Nanobody substitutions at the surface of adenosylcobinamide kinase

The target is adenosylcobinamide kinase from Eubacteriales, an enzyme of vitamin B12 biosynthesis, and the sequence used may be one domain of it. The binder is a 113-residue nanobody.

Target sequence: MIFITGGQAQGKTEFAYSFFQDKDIAAADGRCSGYGEALEAELILHLECYVLRLMQEGTDPAVFAGELIEKNGGAVVVADEIGCGIVPADAFAREYREKDGRVCQKIAAFSDEVYRVVCGLGSRIK

Starting nanobody: DVQLQASGGGSVQAGGSLRLSCVASQNISNFSSMGWYRQVPGSQRERVALILGPHILYAGSVEGRFTISRDNAKNSIYLQMNNLKPEDSAVYYCRAQYRGPYWGQGTQVTVSS

This is the structural model for those sequences.
């Protein structure tokens, strides 16, 4: 698994596609794609949105992270960094920040390579 | 429709070597990834080695002992397994990704102490 993280609009998606050398691939987007699609896709975008949707549905996002590792351990996974800086006042937003952090830690610990993208530049941090 | 045929399994003593082969029914240069997984009965499938574009990924437990390679002319990938250990005993599966996953039949590897 390759895990790619960084702030919003830092060029993570373009960096992630570079791993596939212009090949036609299946991508699952956490903003709109089903959870089953993520288990079979070459590229998983917006992991943080899958976490949010699972929380809103009352499902533990860590269970989903475990399924990704088990069933799709070769995927390239992209997540926006959330929860940097000021702690949110809303209890749900604090829980989201915590659960997303736990999921990203689990994915990063499993991943062979981890990248942080800043201003379109990918730096390998694992 | 992608068909994968894995072969080269067998029984060896610890410290021995085996070479697995996987032949695809089509041009493997079209695949986004191709590699090897293994499974011990009652356990989850484990990724062993994967070719993903210019990147080659290995499980930490096989690093330095196993080598994945590709032959586009033969539509094949190989897994060279050196210094085999009893914990490497498993059914080995070839996997290709081509707009979704495709799996080969397993080939048994048994390593005795």
């Amino acid at each position: 698994m390759i895990f790619i993280t960084g702030g919003q609009a830092q060029g993570k998606t373009e960096f992630a596609y570079s791993f596939f050398q212009d090949k036609d691939i299946a991508a699952a987007d956490g903003r709109c794609s089903g959870y089953g699609e993520a288990l079979e896709a070459e590229l998983i975008l917006h992991l943080e949105c899958y976490v949010l949707r699972l929380m809103q549905e009352g499902t533990d996002p860590a269970v989903f992270a475990g399924e990704l590792i088990e069933k799709n351990g070769g995927a390239v996974v992209v997540a926006d960094e959330i929860g940097c800086g000021i702690v949110p006042a809303d209890a749900f937003a604090r829980e989201y920040r915590e659960k997303d952090g736990r999921v990203c830690q689990k994915i990063a610990a499993f991943s062979d390579e981890v990248y942080r993208v800043v201003c379109g530049l990918g730096s390998r941090i694992k | 429709d992608v068909q994968l045929q894995a072969s080269g399994g067998g029984s060896v003593q610890a410290g021995g070597s085996l070479r697995l082969s996987c032949v695809a029914s089509q041009n493997i240069s079209n695949f986004s990834s191709m590699g090897w997984y293994r499974q011990v009965p009652g356990s989850q499938r484990e990724r062993v080695a994967l070719i993903l574009g210019p990147h080659i990924l290995y499980a930490g437990s096989v690093e330095g002992r196993f080598t994945i390679s590709r032959d586009n002319a033969k539509n094949s990938i190989y897994l060279q397994m050196n210094n085999l250990k009893p914990e490497d005993s498993a059914v080995y599966y070839c996997r290709a990704q081509y707009r979704g996953p495709y799996w080969g039949q397993g080939t048994q590897v048994t390593v005795s102490s």

Numbering is sequential along each chain, with no antibody scheme. The target's site includes helix residues F19, E40, E70 and F110, strand residues I2 and E113, and loop residues such as F20, D24, I25, E42, G73, G74 and D112. Every structure and outcome here is computed, and none comes from a binding measurement. Each round alters the nanobody and is compared with the reference, the best design so far.

What does S32K do in CDR1, where the serine hydrogen-bonds to the target's E42? Predicted affinity falls, and the starting design remains the reference. The variant cannot be placed reliably on the target. Lysine could in principle pair with glutamate, but it may be too long for this spot.

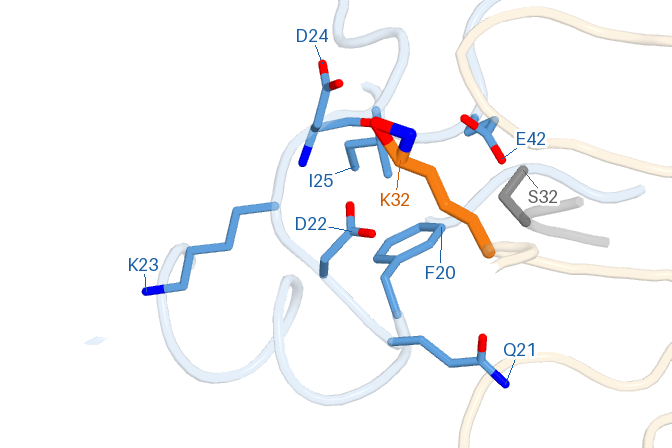
S32K with the old side chain in gray, the new one in orange, and target residues including F20, D24 and E42 in blue. Throughout, dashed lines are the polar contacts of just the one model drawn; the text follows the consensus of the predictions, so the two can differ.

How does P54E fare in CDR2, where the proline rests against the target's Q21? It is computed to be favorable and enters the reference. The glutamate hydrogen-bonds to Q21, which a proline side chain cannot do, and this probably accounts for the gain.

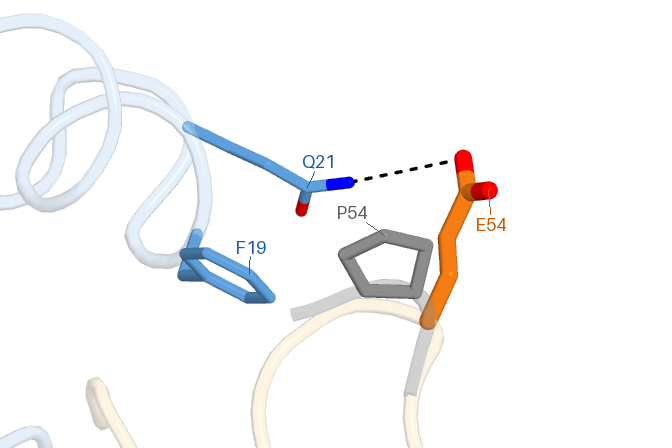
P54E beside the target's F19 and Q21.

In CDR3, Q97 hydrogen-bonds to the backbone of the target's E40 and both bonds to and packs against E42. What follows from Q97A? Computed binding goes up, and the substitution is kept. Alanine still touches E42 but makes neither hydrogen bond, and the binder's S32 stops packing against E42. The contacts do not explain the gain, although a small residue may simply fit more easily.

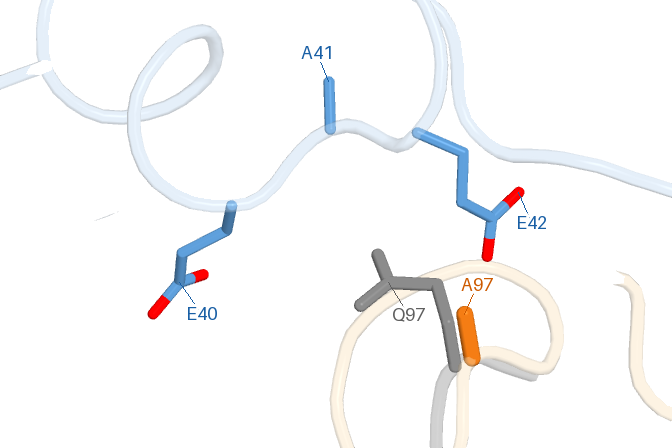
Q97A with the target's E40, A41 and E42.

What happens with R99G, also in CDR3? The arginine forms a salt bridge with the target's D24, lies against D24 and I25, and bonds to E42 through its own backbone. Predicted affinity falls sharply. Glycine is left with a backbone-to-backbone hydrogen bond to D24, apparently a poor exchange for the charge pairing and packing of a long side chain.

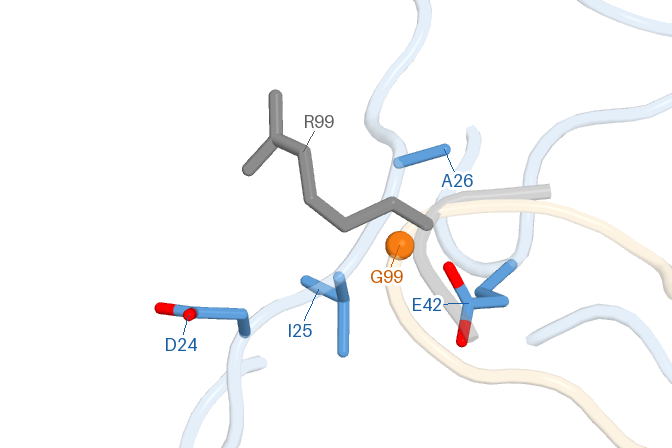
R99G with the target's D24, I25, A26 and E42.

What is the effect of A97L, given that the alanine sits against the target's E42? It is expected to hurt considerably. No dependable pose emerges. Since alanine outdoes both glutamine and leucine, space here is probably limited, and leucine's bulk comes without any polar group to suit the nearby acids.

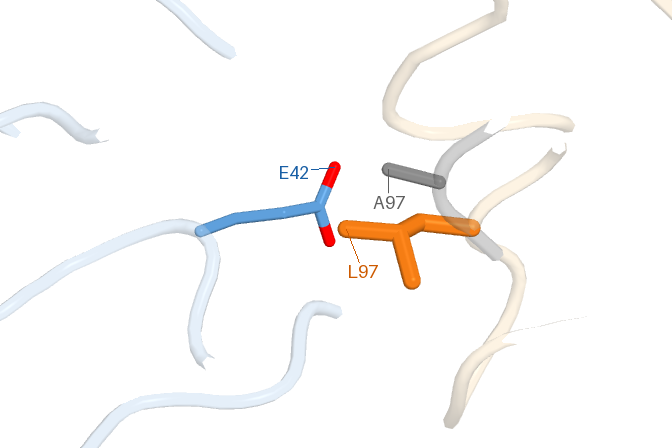
A97L next to the target's E42.

L57 in CDR2 lies against the target's D112 and E113. How does L57T compare? Computed binding goes down steeply, and the model finds no convincing arrangement for the complex. Threonine is shorter and more polar, so it may fail to cover the surface that leucine does.

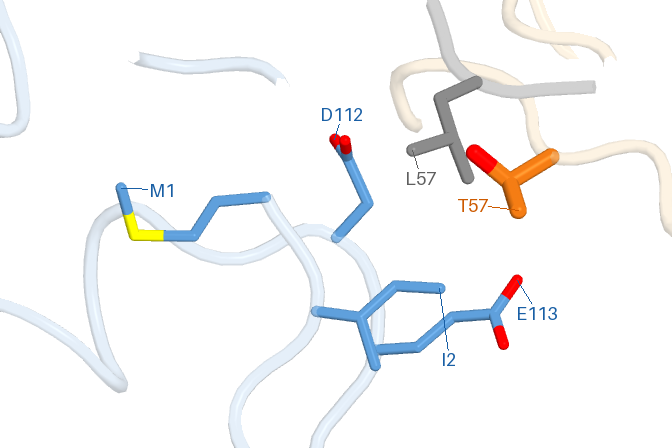
L57T with the target's M1, I2, D112 and E113.

What comes of S29Q/Y58R/Y98K, with one substitution in each CDR? Beforehand, the backbone of S29 bonds to the target's K23, Y58 grazes D112, and Y98 grazes E42. The combination is predicted to improve binding, and all three substitutions join the reference.

Q29 has no lasting target contact, K98 only brushes D24 and E42, and R58 gains a backbone hydrogen bond to D112. Elsewhere, the binder's R47 now bonds to the backbone of the target's G73 and touches F110, while the binder's H55 packs against E113. This round alone cannot assign the credit.

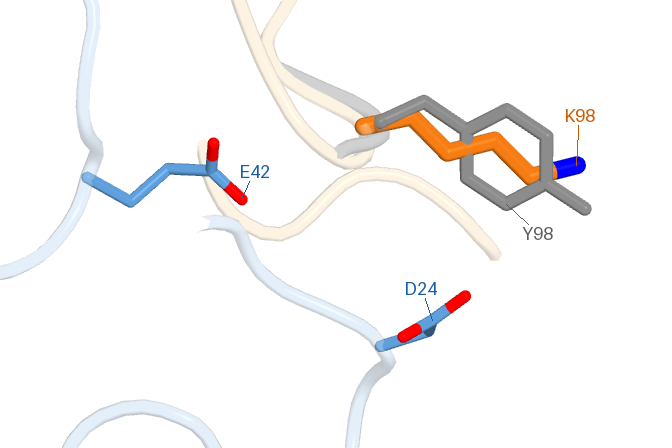
Y98K with the target's D24 and E42.

How does S32V/H55Q/R99H turn out? In the reference, S32 touches the target's F20 and bonds to E42, while H55 touches F19 and both packs against and bonds to E113. R99 holds D24 by a salt bridge and also contacts I25 and E42. The set is computed to be strongly unfavorable and is dropped.

V32 touches F20, I25 and E42 without the hydrogen bond, Q55 keeps only F19, and H99 hydrogen-bonds to D24 in place of the salt bridge. The binder's R58 also loses its bond to D112. Several polar links go at once, so no single substitution can be blamed.

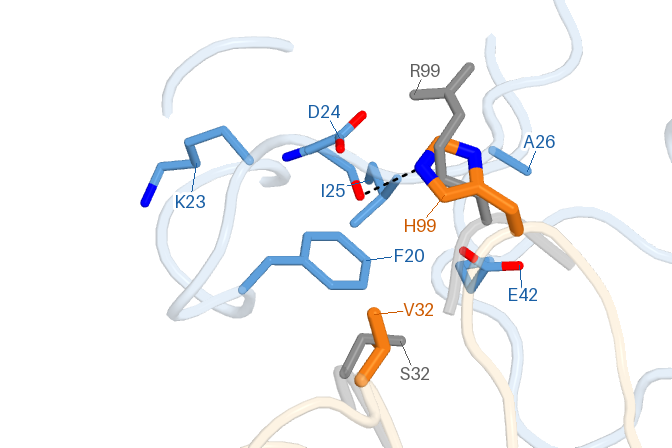
R99H and S32V with target residues including F20, D24, I25 and E42.

What about Q29R/L57G/P101A? Q29 makes no regular contact, L57 lies against the target's M1, I2 and D112, and P101 in CDR3 rests on E40. Predicted affinity falls a long way, and the variant has no trustworthy pose. Removing the leucine is a plausible cause in view of L57T, but the other two substitutions may contribute.

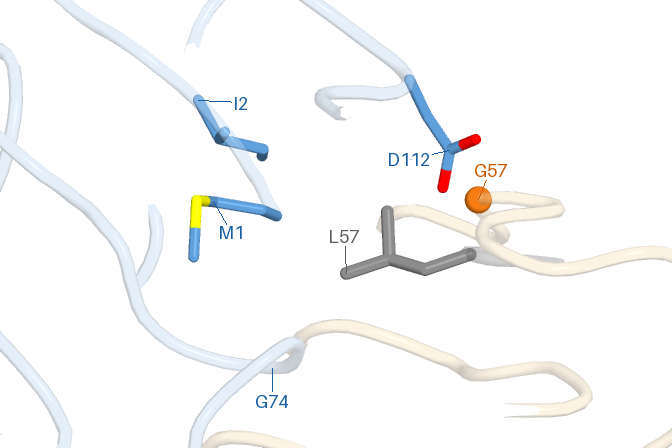
L57G with the target's M1, I2, G74 and D112.

The backbone of R58 bonds to the target's D112. What does R58Y, a return to the starting residue, do? It is predicted to impair binding. Tyrosine makes only glancing contact with D112, and the binder's R47 loses its contacts with the target's G73 and F110. This isolates position 58 and suggests that it contributed to the gain from S29Q/Y58R/Y98K, perhaps by influencing how this part of the nanobody sits.

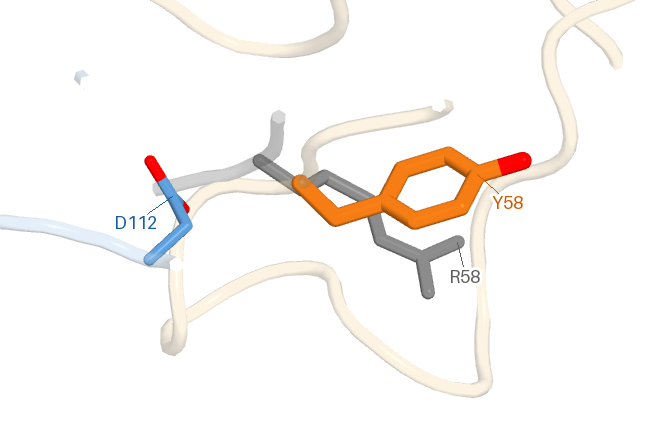
R58Y beside the target's D112.

And what of R58D, which reverses the charge of the residue bonded to the target's D112? Computed binding goes up, so D58 passes into the reference. The backbone bond persists even though two negative charges are now close. The binder's A59 adds a second backbone bond to D112, and L57 trades contact with the target's M1 for G74. Since opposite charges both support the bond, backbone placement probably matters more here than charge pairing.

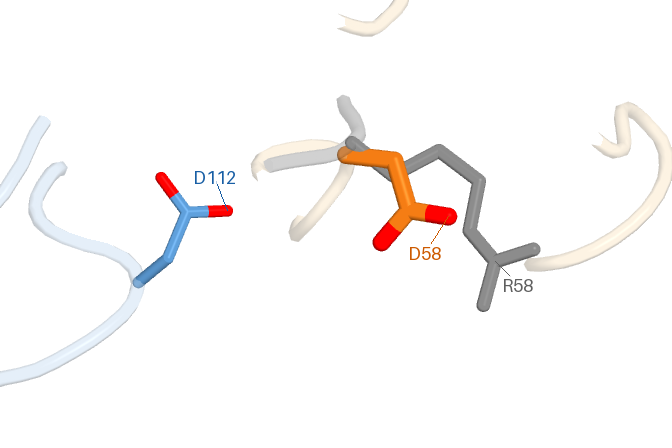
R58D beside the target's D112.

S32 now touches the target's F20 and E42 and hydrogen-bonds to the latter. How does S32L fare? The substitution is computed to be highly unfavorable. Leucine reaches F20, D22, I25 and E42 but cannot make the hydrogen bond, and the binder's R95 loses its bond to the target's N72. Wider contact seems not to repay the loss of a small, well-placed hydroxyl.

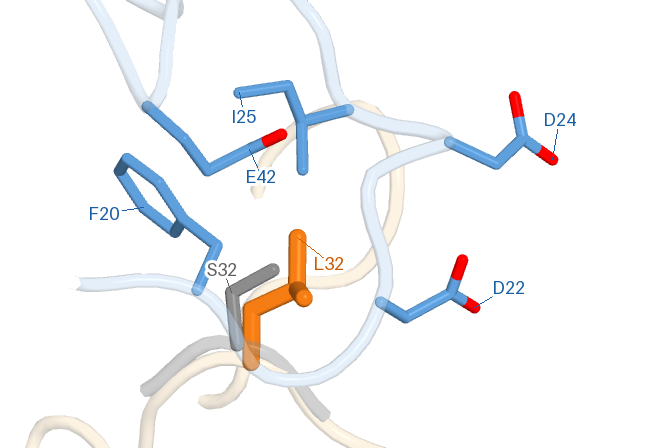
S32L with the target's F20, D22, D24, I25 and E42.

What does R99E do to the arginine's network, a salt bridge with the target's D24 plus contacts with I25 and E42? It is expected to hurt badly. The nanobody shifts, and E99 keeps no consistent contact. The binder's S32, Q44 and L52 lose their packing against the target's E42, E70 and F20, respectively. Repulsion from D24 and E42 is a likely factor, and together with R99G this points to a need for a long, positive side chain.

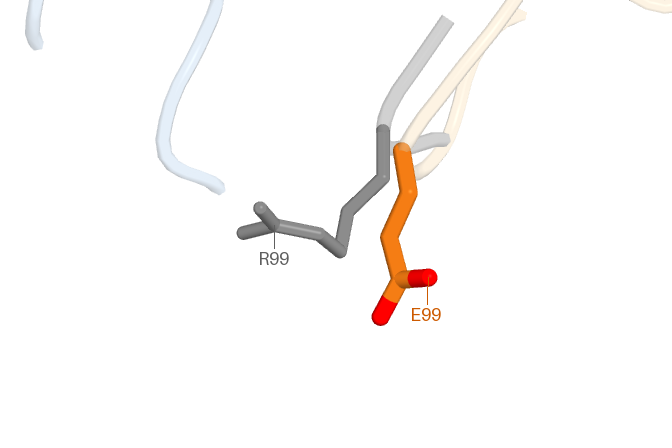
R99E, with the old binder laid onto the new pose and no target residue near enough to be drawn.

L50 in CDR2 only skims the target's G73 and G74. What is the result of L50H? Predicted affinity falls. Histidine packs against G74, so the contacts give no clear reason. One possibility is that its polar ring is partly buried without a hydrogen-bond partner.

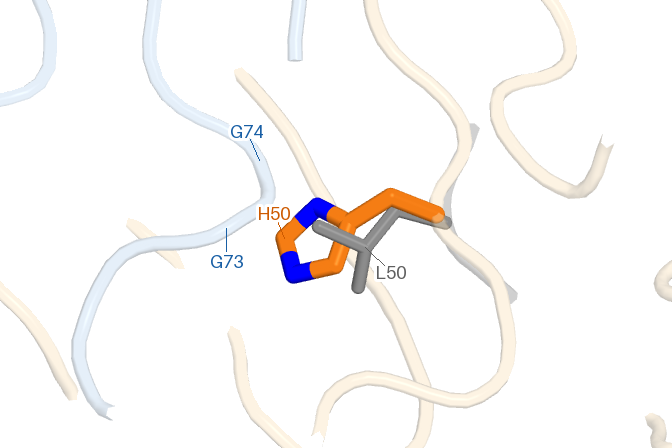
L50H with the target's G73 and G74.

How does A59Y compare, when the alanine touches the target's D112 and bonds to it through the backbone? Computed binding is essentially unchanged, and the reference keeps alanine. Tyrosine preserves both contacts and also reaches the target's K126. The position appears to have room to spare, with its useful bond coming from the backbone.

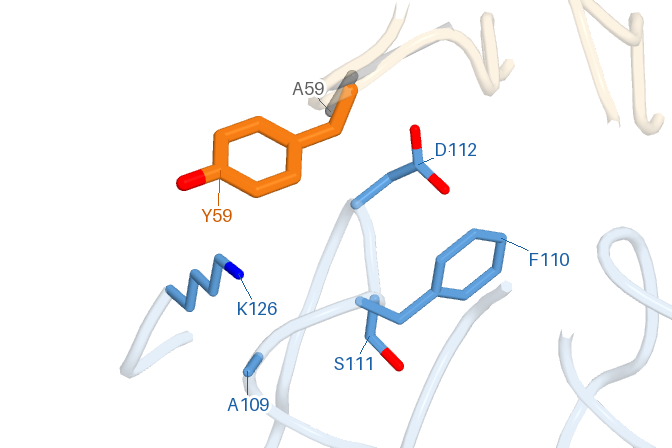
A59Y with target residues including F110, D112 and K126.

What happens when S32Y replaces the serine that touches the target's F20 and bonds to E42? Computed binding goes down markedly. Tyrosine lies against F20, D22, D24 and I25 and hydrogen-bonds to D22 and the backbone of D24, but it leaves E42. Every replacement tried here is larger than serine and none shows its bond to E42, so size and that particular bond are probably what count.

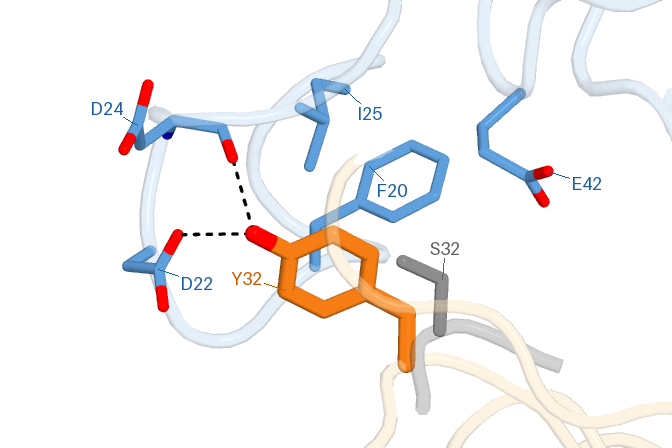
S32Y with the target's F20, D22, D24, I25 and E42.

L57 now nestles against the target's I2, G74 and D112. What follows from L57D? It is predicted to impair binding severely, and no reliable pose is found. Aspartate would put a negative charge near D112 and remove the hydrophobic contact with I2. The loss of nonpolar bulk, shared with the threonine and glycine variants, is the likeliest common cause.

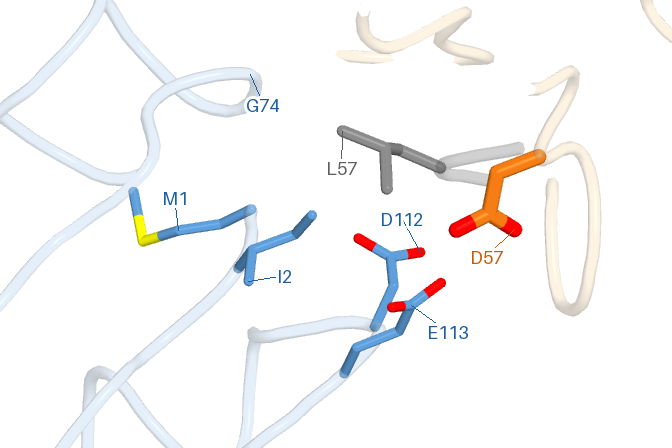
L57D laid onto the earlier design's pose, with the target's M1, I2, G74, D112 and E113.

D58 bonds to the target's D112 through its backbone while carrying the same charge. What does the neutral substitution D58N do? It is computed to be unfavorable. Asparagine loses the bond and scarcely meets D112. The binder's Y37, R47 and L57 also lose their respective links to the target's G73 backbone, F110 and G74. Any relief from repulsion seems outweighed by a poorer fit, though why so similar a side chain has this effect is unclear.

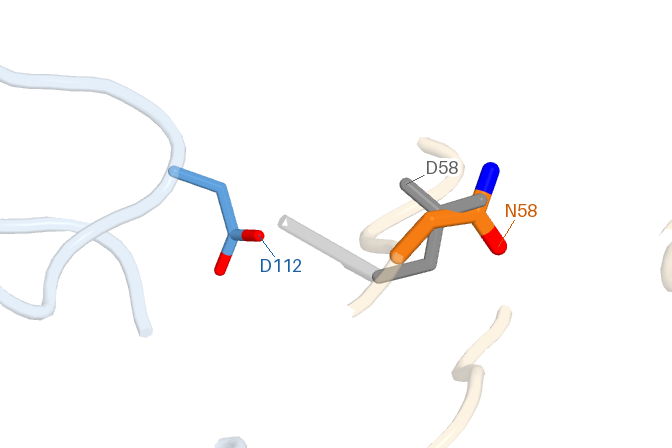
D58N beside the target's D112.

How does D58F fare in place of that same aspartate, with its backbone bond to the target's D112? Predicted affinity falls substantially. Phenylalanine hardly reaches D112, the binder's Y37 and R47 lose contacts with the target's G73, and S32 no longer packs against E42. Tyrosine, asparagine and phenylalanine all lack the backbone bond that arginine and aspartate support, which suggests that this bond marks the preferred fit.

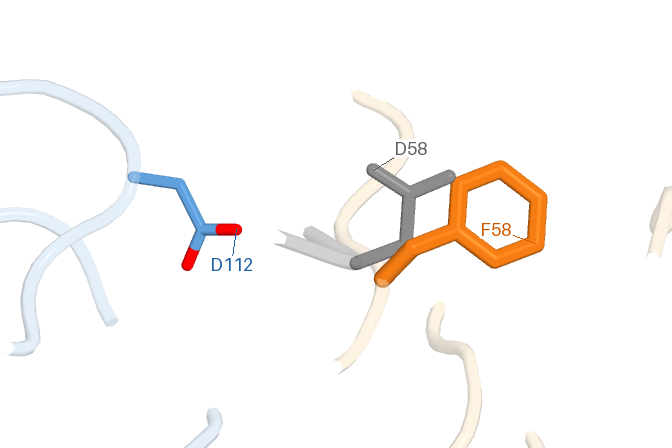
D58F beside the target's D112.

The best design overall is the reference established by R58D. It carries S29Q/P54E/Y58D/Q97A/Y98K relative to the start, is predicted to bind far better, and has a confidently modelled interface.

Final nanobody: DVQLQASGGGSVQAGGSLRLSCVASQNIQNFSSMGWYRQVPGSQRERVALILGEHILDAGSVEGRFTISRDNAKNSIYLQMNNLKPEDSAVYYCRAAKRGPYWGQGTQVTVSS

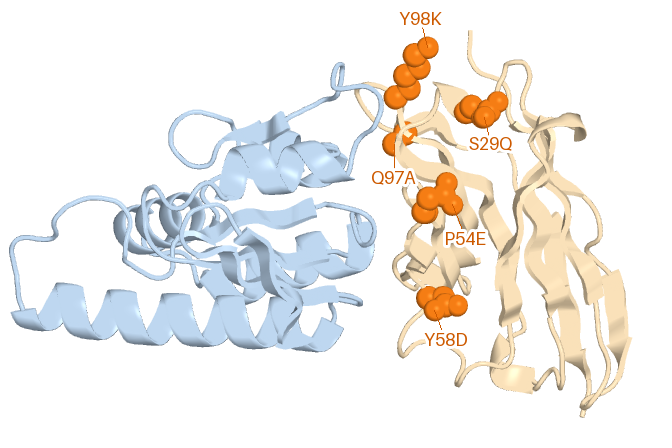
The whole final complex, with the target in pale blue, the binder in pale orange, and side chains that differ from the start as orange spheres.

Around the target's D24, I25 and E42, the predictions favor a long, positive arginine at binder position 99, a small hydrogen-bonding serine at 32 and a compact alanine at 97. Near the target's I2, G74 and D112, they favor a hydrophobic leucine at 57 and backbone bonds to D112 from 58 and 59. Aspartate does best among the residues tried at 58, while 59 accepts alanine or tyrosine.

Glutamate is preferred to proline at 54, although its bond to the target's Q21 is not among the final contacts. The binder's Y37, R47, L52, H55, R95 and P101 add to the modelled interface, but none is tested alone, and the separate worth of Q29 and K98 is unknown.

The predictions argue against larger residues at 32 and 97, shorter or polar ones at 57, loss of the arginine at 99, histidine at 50, and aromatic residues or asparagine at 58. On this surface they reward keeping a few well-placed contacts more than touching additional residues.